Mutating a minibinder against ADP-ribose pyrophosphatase

The target is ADP-ribose pyrophosphatase from Pseudomonadota.

Target sequence: MKWEILDKVQCFKGFYELVRYRVRHALFAGGMGKPITRELMVRGRAAAVLPYDPITDQVMLVEQFRIGAIDSPHGPWLVEIIAGLVEAGEQAEAVVRREALEEAGCALQEILPICEYYSSPGGSTERVSLFAARMESRGQGGIFGLADEGEDIRAFLVPADEAIDQMQRGLIDNAMSIIALQWLMLNREQLRANWR

Starting binder sequence: SEVAEVVKKYFDSDPDELLRYLRRNGREAYKRAKRFIVDEIVELYEELKAGGLSDEEREEIEKLIERYEKLFYRVARAAQEAKEEEEEEAQ

Modelled complex:
């Protein structure tokens, strides 16, 4: 099926970029549709990881302020898995390893791909590379708040069952964390057998 | 950078001297040391992933990773303790 970009206008450029496209595309009924306008938030790639200790059955999560959740009934401090932006030339796996150390003091061992997905393709280009990783929780609590000025991130260990319960109750409600915790629900028994 | 050279200098010999240097040079020195150590760890894991290593070479890299991870935790803990001391003095 075919499409054609007729026009592209940069509407705003700051940290994010907003672009307006004029586009036409093939219709399922056949033929080409008429031109339509679509606004698009141009975003790069992200990588995210759920660190899991199969011995203690715990996960490492972070909490931080998210402007996008300012109107949330639970407040704008979201509990999430570890994530970071993937810069040009970086590998997504290297990014999550770096971010886990920097945000949570969490050394990742085996890293497994969960999936790659579009966050919201109707209005954004962002793709996320999602991983799970083995960690040793060290039993002493992680080193928290390693981010410097302008980054206020709390990291903490949570029993896997508690994290899953929080997700099911809507207290963990960002897409990457939900996908990772659901993946863990499906795979935890096997991980505990394989990652001992 | 100057901090990177100090980390390399004391990496094998005297971690306590590194920690004294960082404490004397303040919060920015801790930040740069942590960043350098993390970059080294990530690069070493990329070497393991790239393949083409003998068993001996792989073992050497894995041991080096472990040593950098231990140093990272020492530096990160020292940075946190220094930050807490600053906050207590400011109250």
């Amino acid at each position: 099926m075919k499409w054609e970009i007729l026009d592209k206008v940069q509407c705003f450029k700051g940290f994010y970029e907003l672009v307006r496209y004029r586009v036409r595309h093939a219709l399922f009924a056949g033929g080409m549709g008429k031109p339509i306008t679509r606004e698009l938030m141009v975003r790069g790639r992200a990588a995210a990881v759920l660190p899991y200790d199969p011995i203690t059955d715990q996960v490492m999560l972070v909490e931080q302020f998210r402007i996008g959740a300012i109107d949330s009934p639970h407040g704008p401090w979201l509990v999430e898995i570890i994530a970071g932006l993937v810069e040009a030339g970086e590998q997504a796996e290297a990014v999550v390893r770096r971010e886990a150390l920097e945000e949570a003091g969490c050394a990742l061992q085996e890293i497994l791909p969960i999936c790659e997905y579009y966050s919201s393709p109707g209005g954004s280009t962002e793709r996320v590379s999602l991983f799970a990783a083995r960690m040793e929780s060290r039993g002493q609590g992680g080193i928290f708040g390693l981010a410097d000025e302008g980054e206020d991130i709390r990291a903490f260990l949570v029993p896997a069952d508690e994290a899953i319960d929080q997700m099911q109750r809507g207290l963990i409600d960002n897409a990457m964390s939900i996908i990772a915790l659901q993946w863990l629900m499906l795979n935890r028994e096997q991980l505990r057998a394989n990652w001992r | 950078s100057e901090v990177a050279e100090v980390v390399k200098k004391y990496f094998d010999s005297d971690p306590d001297e590194l920690l004294r240097y960082l404490r004397r040079n303040g919060r920015e020195a801790y930040k740069r040391a942590k960043r350098f150590i993390v970059d080294e760890i990530v690069e070493l894991y990329e070497e393991l992933k790239a393949g083409g290593l003998s068993d001996e070479e792989r073992e050497e890299i894995e041991k080096l990773i472990e040593r950098y991870e231990k140093l990272f935790y020492r530096v990160a803990r020292a940075a946190q303790e220094a930050k807490e001391e600053e906050e207590e003095e400011a109250q």

Nothing here was measured; the structures and the effects on binding are all computed.

1. The E46->F + K49->G variant of the binder is predicted to bind far worse than the starting sequence. On binder helix 3, K49 forms a salt bridge with target E93, while E46 grazes target Q91 and A94. Neither replacement holds a contact, and binder Y73 also loses its hydrogen bonds to the backbone of target G105 and A107. Glycine may loosen the helix, but either mutation could be responsible.

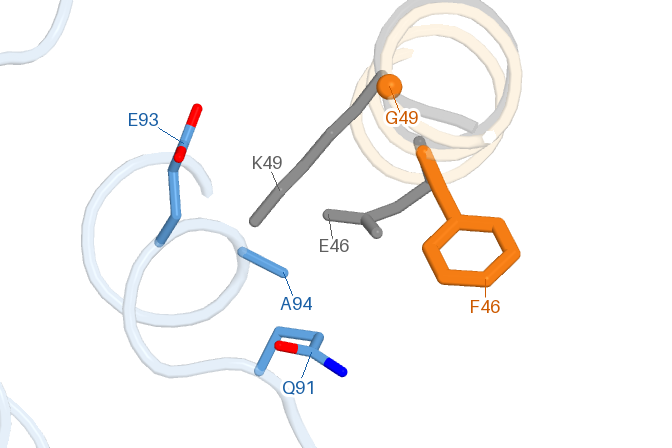
Binder K49->G and E46->F, with old side chains gray, new ones orange, and target Q91, E93 and A94 blue. Each close-up shows one of several predicted models, with close polar atoms joined by dashes; some don't hold up in repeat predictions, and the text doesn't count them.

2. With I41->V + Y73->N, predicted binding goes down. Valine still rests against target L101. On helix 4, asparagine keeps the tyrosine's hydrogen bond to target G105 but gives up the bond to A107 and the packing on I143. The binder shifts and loses contact with target A94 and L146, perhaps because the shorter side chains need a different seating.

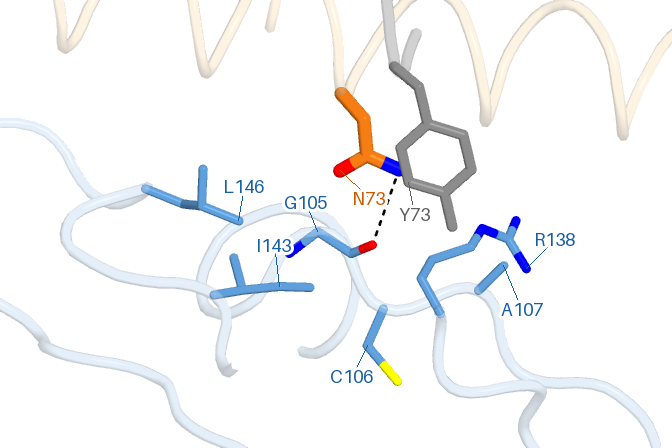
Binder Y73->N beside target G105, A107, I143 and L146.

3. The model marks V38->Q + K49->N as strongly affinity-reducing. In the parent sequence, binder V38 lies against R98, L101 and E102 of a target helix, and K49 pairs with target E93. The variant cannot be placed reliably, so its contacts are unknown. A polar amide may be a poor substitute for valine in that packed position.

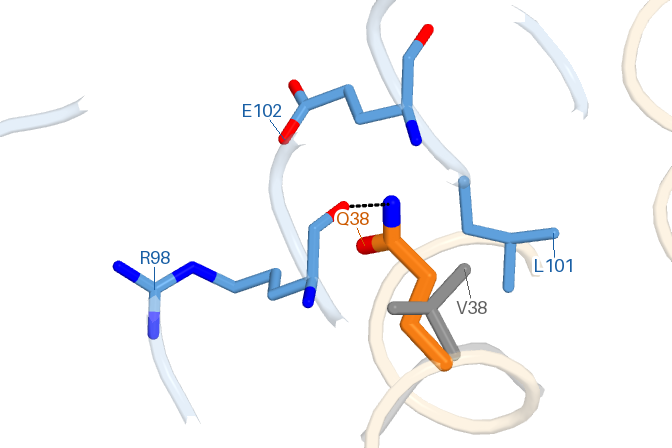
Binder V38->Q with target R98, L101 and E102.

4. The K49->V + Y73->L variant is expected to bind the target far worse. No convincing complex emerges. Valine has no charge to offer target E93, and leucine has no hydroxyl for the backbone of target G105 and A107, so the pair removes polar contacts from both binding helices at once.

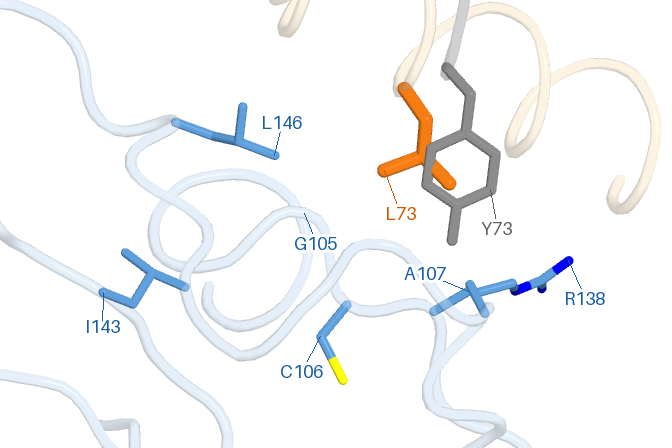
Binder Y73->L near target G105, C106 and A107.

5. Computed binding falls sharply with I41->M + Y73->F. Methionine puts a more flexible chain where isoleucine meets target L101, and phenylalanine keeps the ring but drops the hydroxyl that bonds to the target loop. I suspect the hydroxyl matters, though the binding mode is now uncertain and the two mutations cannot be separated.

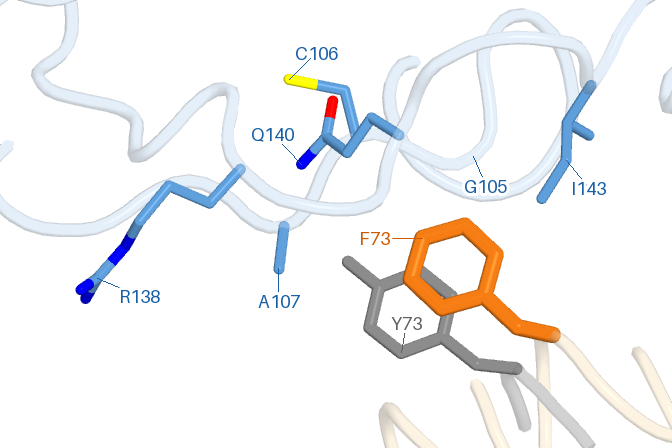
Binder Y73->F with target G105, A107, Q140 and I143.

6. R35->H + Y45->Q is predicted to be strongly affinity-reducing. Both sites are on binder helix 3, where R35 only brushes target E102 and Y45 leans on target R97. The model finds no dependable arrangement for the variant. Losing a flat ring against the arginine is a plausible cause, but the mutation at 35 may contribute.

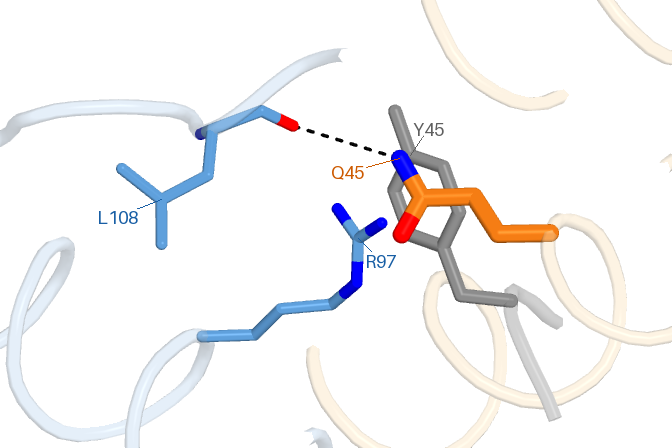
Binder Y45->Q beside target R97 and L108.

7. The Y45->H + A76->L variant is predicted to bind the target better. Histidine keeps a ring against target R97 and adds a hydrogen bond to it. On helix 4, leucine trades alanine's contact with target L146 for one with F144, a natural hydrophobic partner. Binder E69 picks up target A107, although binder F72 leaves L146 and Y73 stops packing on G105 and I143. Either mutation could supply the gain, and both go forward in the new parent sequence.

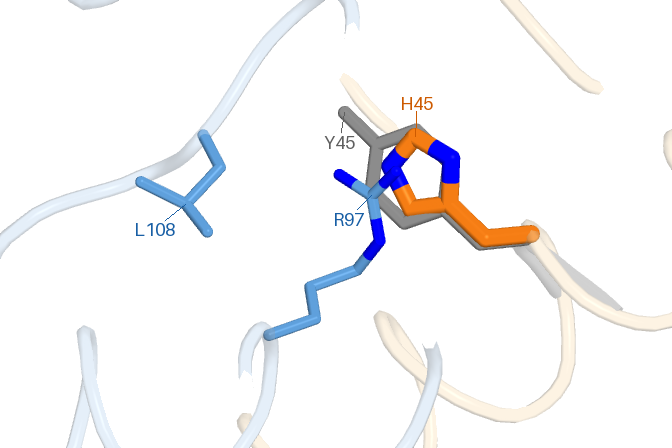
Binder Y45->H beside target R97 and L108.

8. With E46->P + F72->Y, modelled binding stays about level. Tyrosine preserves the ring's contact with target L101 and adds a hydrogen bond to its backbone, while binder Y73 gains target R138. Proline loses the glutamate's marginal touch on target Q91 and A94. Helix strain from proline might offset the new bond, or both effects might be small. Neither mutation is kept.

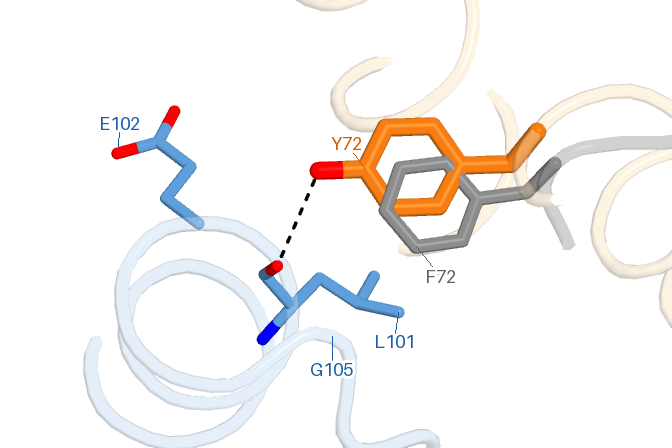
Binder F72->Y with target L101, E102 and G105.

9. The prediction for I41->E + H45->W is strongly affinity-reducing. Binder position 41 abandons target L101 for a salt bridge with R97, and tryptophan spreads over target R97, Q109 and E110 without histidine's hydrogen bond. The binder moves, gaining salt bridges to target E87 and E102, but its V38, V42 and K49 lose L101, R98 and E93, respectively. The new ion pairs apparently cannot make up for the original fit.

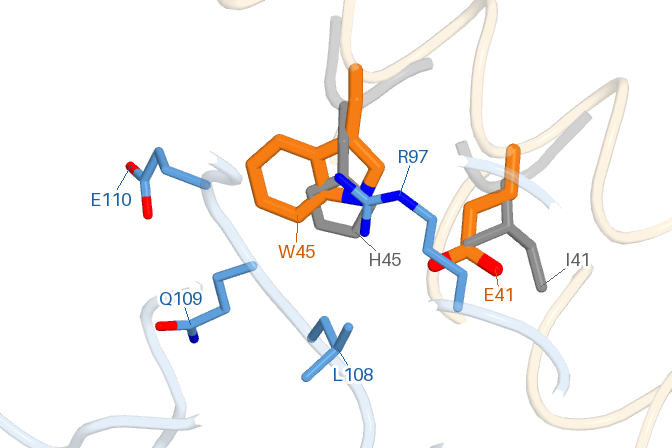
Binder H45->W and I41->E near target R97, Q109 and E110, with the old binder laid onto the new pose.

10. The K31->N + L76->T variant is computed to bind about as well as the parent sequence, and is not kept. Binder K31 had been touching target L146 and pairing with E149, and L76 had been against target F144. Neither replacement makes a lasting contact. These interactions seem dispensable, which cautions against crediting leucine for the gain in trial 7.

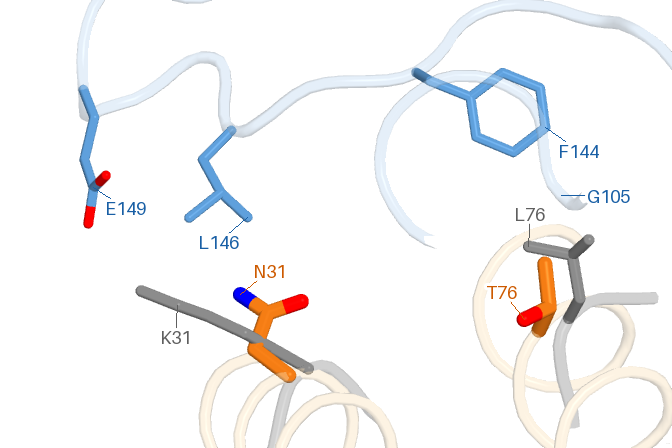
Binder K31->N and L76->T with target F144, L146 and E149.

11. Predicted binding goes down with E46->Y + L76->M. Tyrosine settles onto target Q91 and A94, which glutamate hardly reached. Methionine retains target F144 and adds G105, which binder Y73 now also packs against. The interface gains packing, so the contacts do not explain the loss.

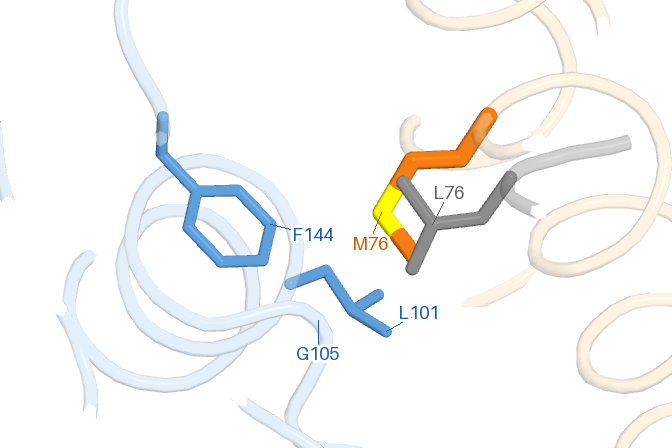
Binder L76->M with target L101, G105 and F144.

12. V42->W + F72->Y comes out of the model as strongly affinity-reducing. Binder V42 normally sits against target A94 and R98, and F72 against L101, but the variant has no well-defined bound position. Since F72->Y was tolerated alongside another mutation in trial 8, suspicion falls on tryptophan, which is probably too bulky for the space between the helices.

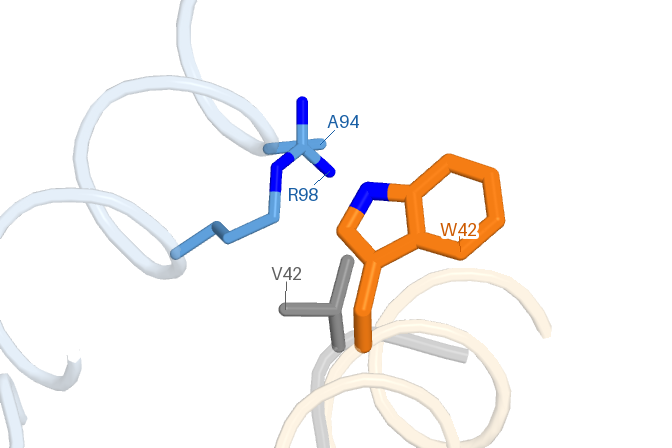
Binder V42->W near target A94 and R98, with the variant laid onto the parent's pose.

13. The E69->W + L76->G variant is expected to bind far worse. These helix 4 positions contact target A107 and F144, respectively, in the parent sequence, and the variant yields no trustworthy complex. Trial 10 lost the F144 contact without evident cost, so crowding by tryptophan or weakening of the helix by glycine seems a likelier cause.

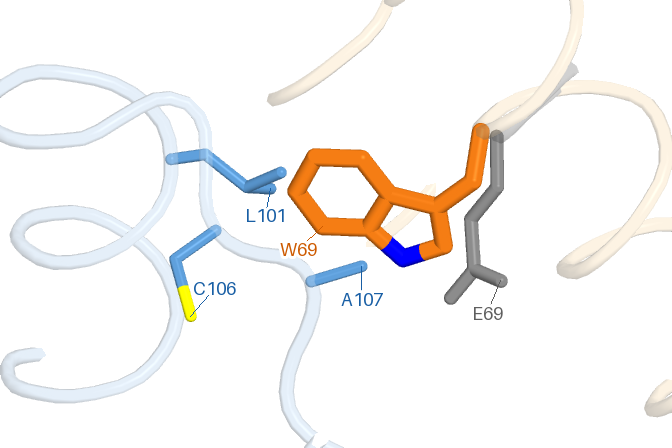
Binder E69->W near target L101, C106 and A107, with the variant laid onto the parent's pose.

14. With V42->M + Y73->F, computed binding drops. Methionine keeps valine's contacts with target A94 and R98 and adds R97. Phenylalanine touches target Q140 but cannot make the hydrogen bonds to G105 and A107, and the salt bridge from binder K49 to target E93 also goes. As in trial 5, the missing hydroxyl is a reasonable suspect, though it is not isolated.

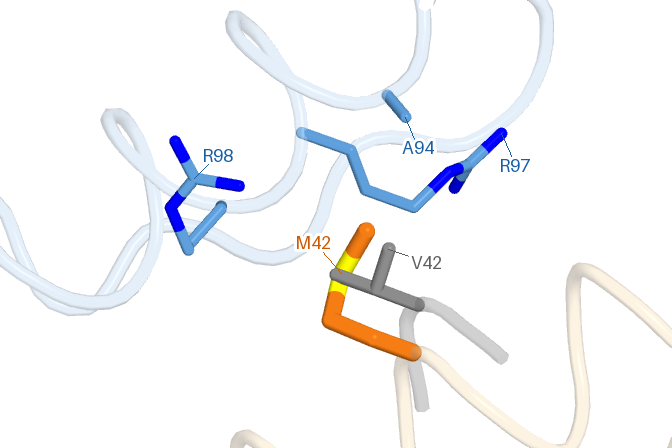
Binder V42->M with target A94, R97 and R98.

15. E28->N + K31->R is predicted to be roughly affinity-neutral, and is not carried forward. Binder position 28 has no stable target contact before or after. Arginine at 31 stays against target L146 but lacks lysine's salt bridge to E149, again suggesting that this ion pair contributes little.

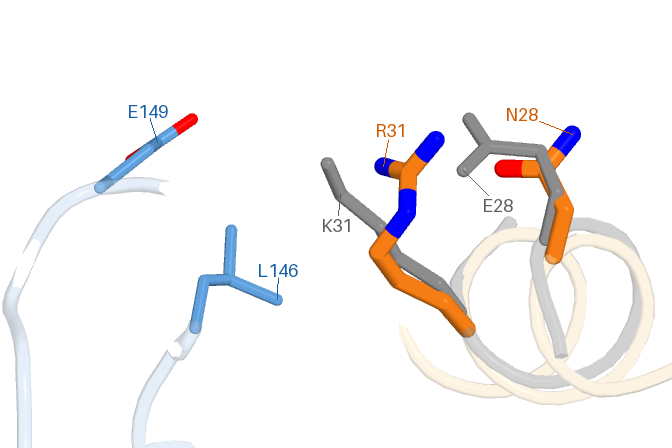
Binder K31->R and E28->N with target L146 and E149.

16. The K34->L + V38->I variant is modelled as binding the target better. Isoleucine meets the same target residues as valine, R98, L101 and E102, and its extra carbon may fill that space more snugly. Binder Y73 also gains target R138. Neither residue at binder position 34 holds a target contact, but leucine could help indirectly by stabilizing helix 3. The credit belongs to the pair, and both join the parent sequence.

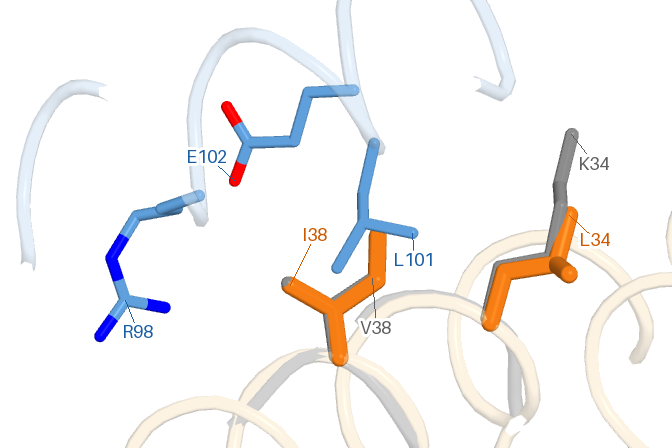
Binder V38->I and K34->L with target R98, L101 and E102.

17. With K49->A + A79->Y, predicted binding stays put, and the parent sequence is retained. Alanine gives up the salt bridge to target E93. Tyrosine at 79 just reaches target L146, where alanine had no steady partner, and binder L34 now packs on L146 too. The bridge is either compensated or modest in value, so its loss alone may not explain trials 1, 3 and 4.

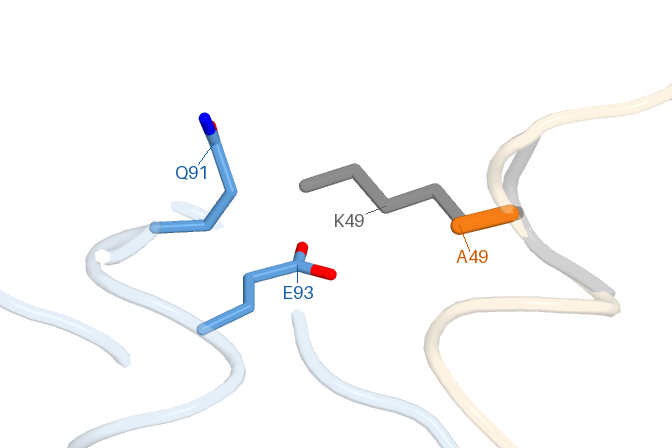
Binder K49->A near target Q91 and E93.

18. The model rates E46->R + Y73->W as affinity-reducing. Arginine loses the contact that binder E46 makes with target A94 in this parent sequence. Tryptophan stays against target R138 but loses both the packing and the backbone hydrogen bond at A107. Binder L34 gains target L146, apparently too little to compensate. The larger ring seems unable to reproduce tyrosine's fit to this loop.

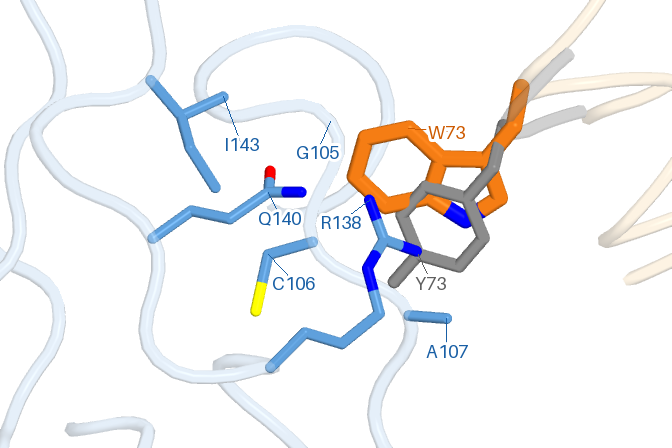
Binder Y73->W with target G105, A107 and R138.

The best design by prediction comes from trial 16 and carries K34->L + V38->I + Y45->H + A76->L. It is expected to bind better than the starting sequence, and its interface is modelled with confidence.

Final binder sequence: SEVAEVVKKYFDSDPDELLRYLRRNGREAYKRALRFIIDEIVELHEELKAGGLSDEEREEIEKLIERYEKLFYRVLRAAQEAKEEEEEEAQ

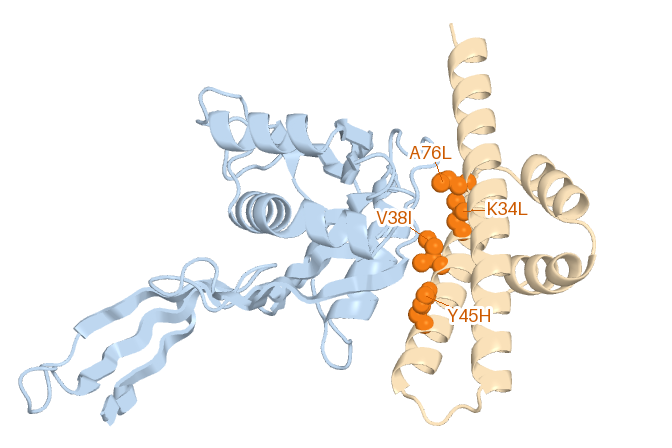
The whole final complex, with the target pale blue, the binder pale orange and side chains that differ from the start as orange spheres.

The predictions favor a binder that lays compact hydrophobic side chains along the target helix running from E93 to E102. On binder helix 3, that means isoleucine at 38 against target R98, L101 and E102, isoleucine at 41 against L101, and valine at 42 against A94, R97 and R98. At binder position 45 they favor histidine, a small ring that both packs on target R97 and hydrogen bonds to it. Binder D39 and K49 add salt bridges to target R98 and E93, although the latter can be spared in at least one setting.

On helix 4, the preferred arrangement has an aromatic ring at 72 against target L101, with E69 and Y73 meeting the target loop at A107. Tyrosine at 73 looks especially worth keeping for its hydrogen bond to the backbone: every variant replacing it is predicted to bind worse, though each carries a second mutation. The contacts of binder positions 31 and 76 with target L146 and F144 appear more negotiable.

With the same caution about paired mutations, the predictions argue against polar or charged residues at binder positions 38 and 41, tryptophan at 42, 45, 69 or 73, and glycine within the binding helices. Extra contacts alone do not raise predicted affinity; the favored designs make modest changes that preserve the central packing and the hydrogen bond to target A107.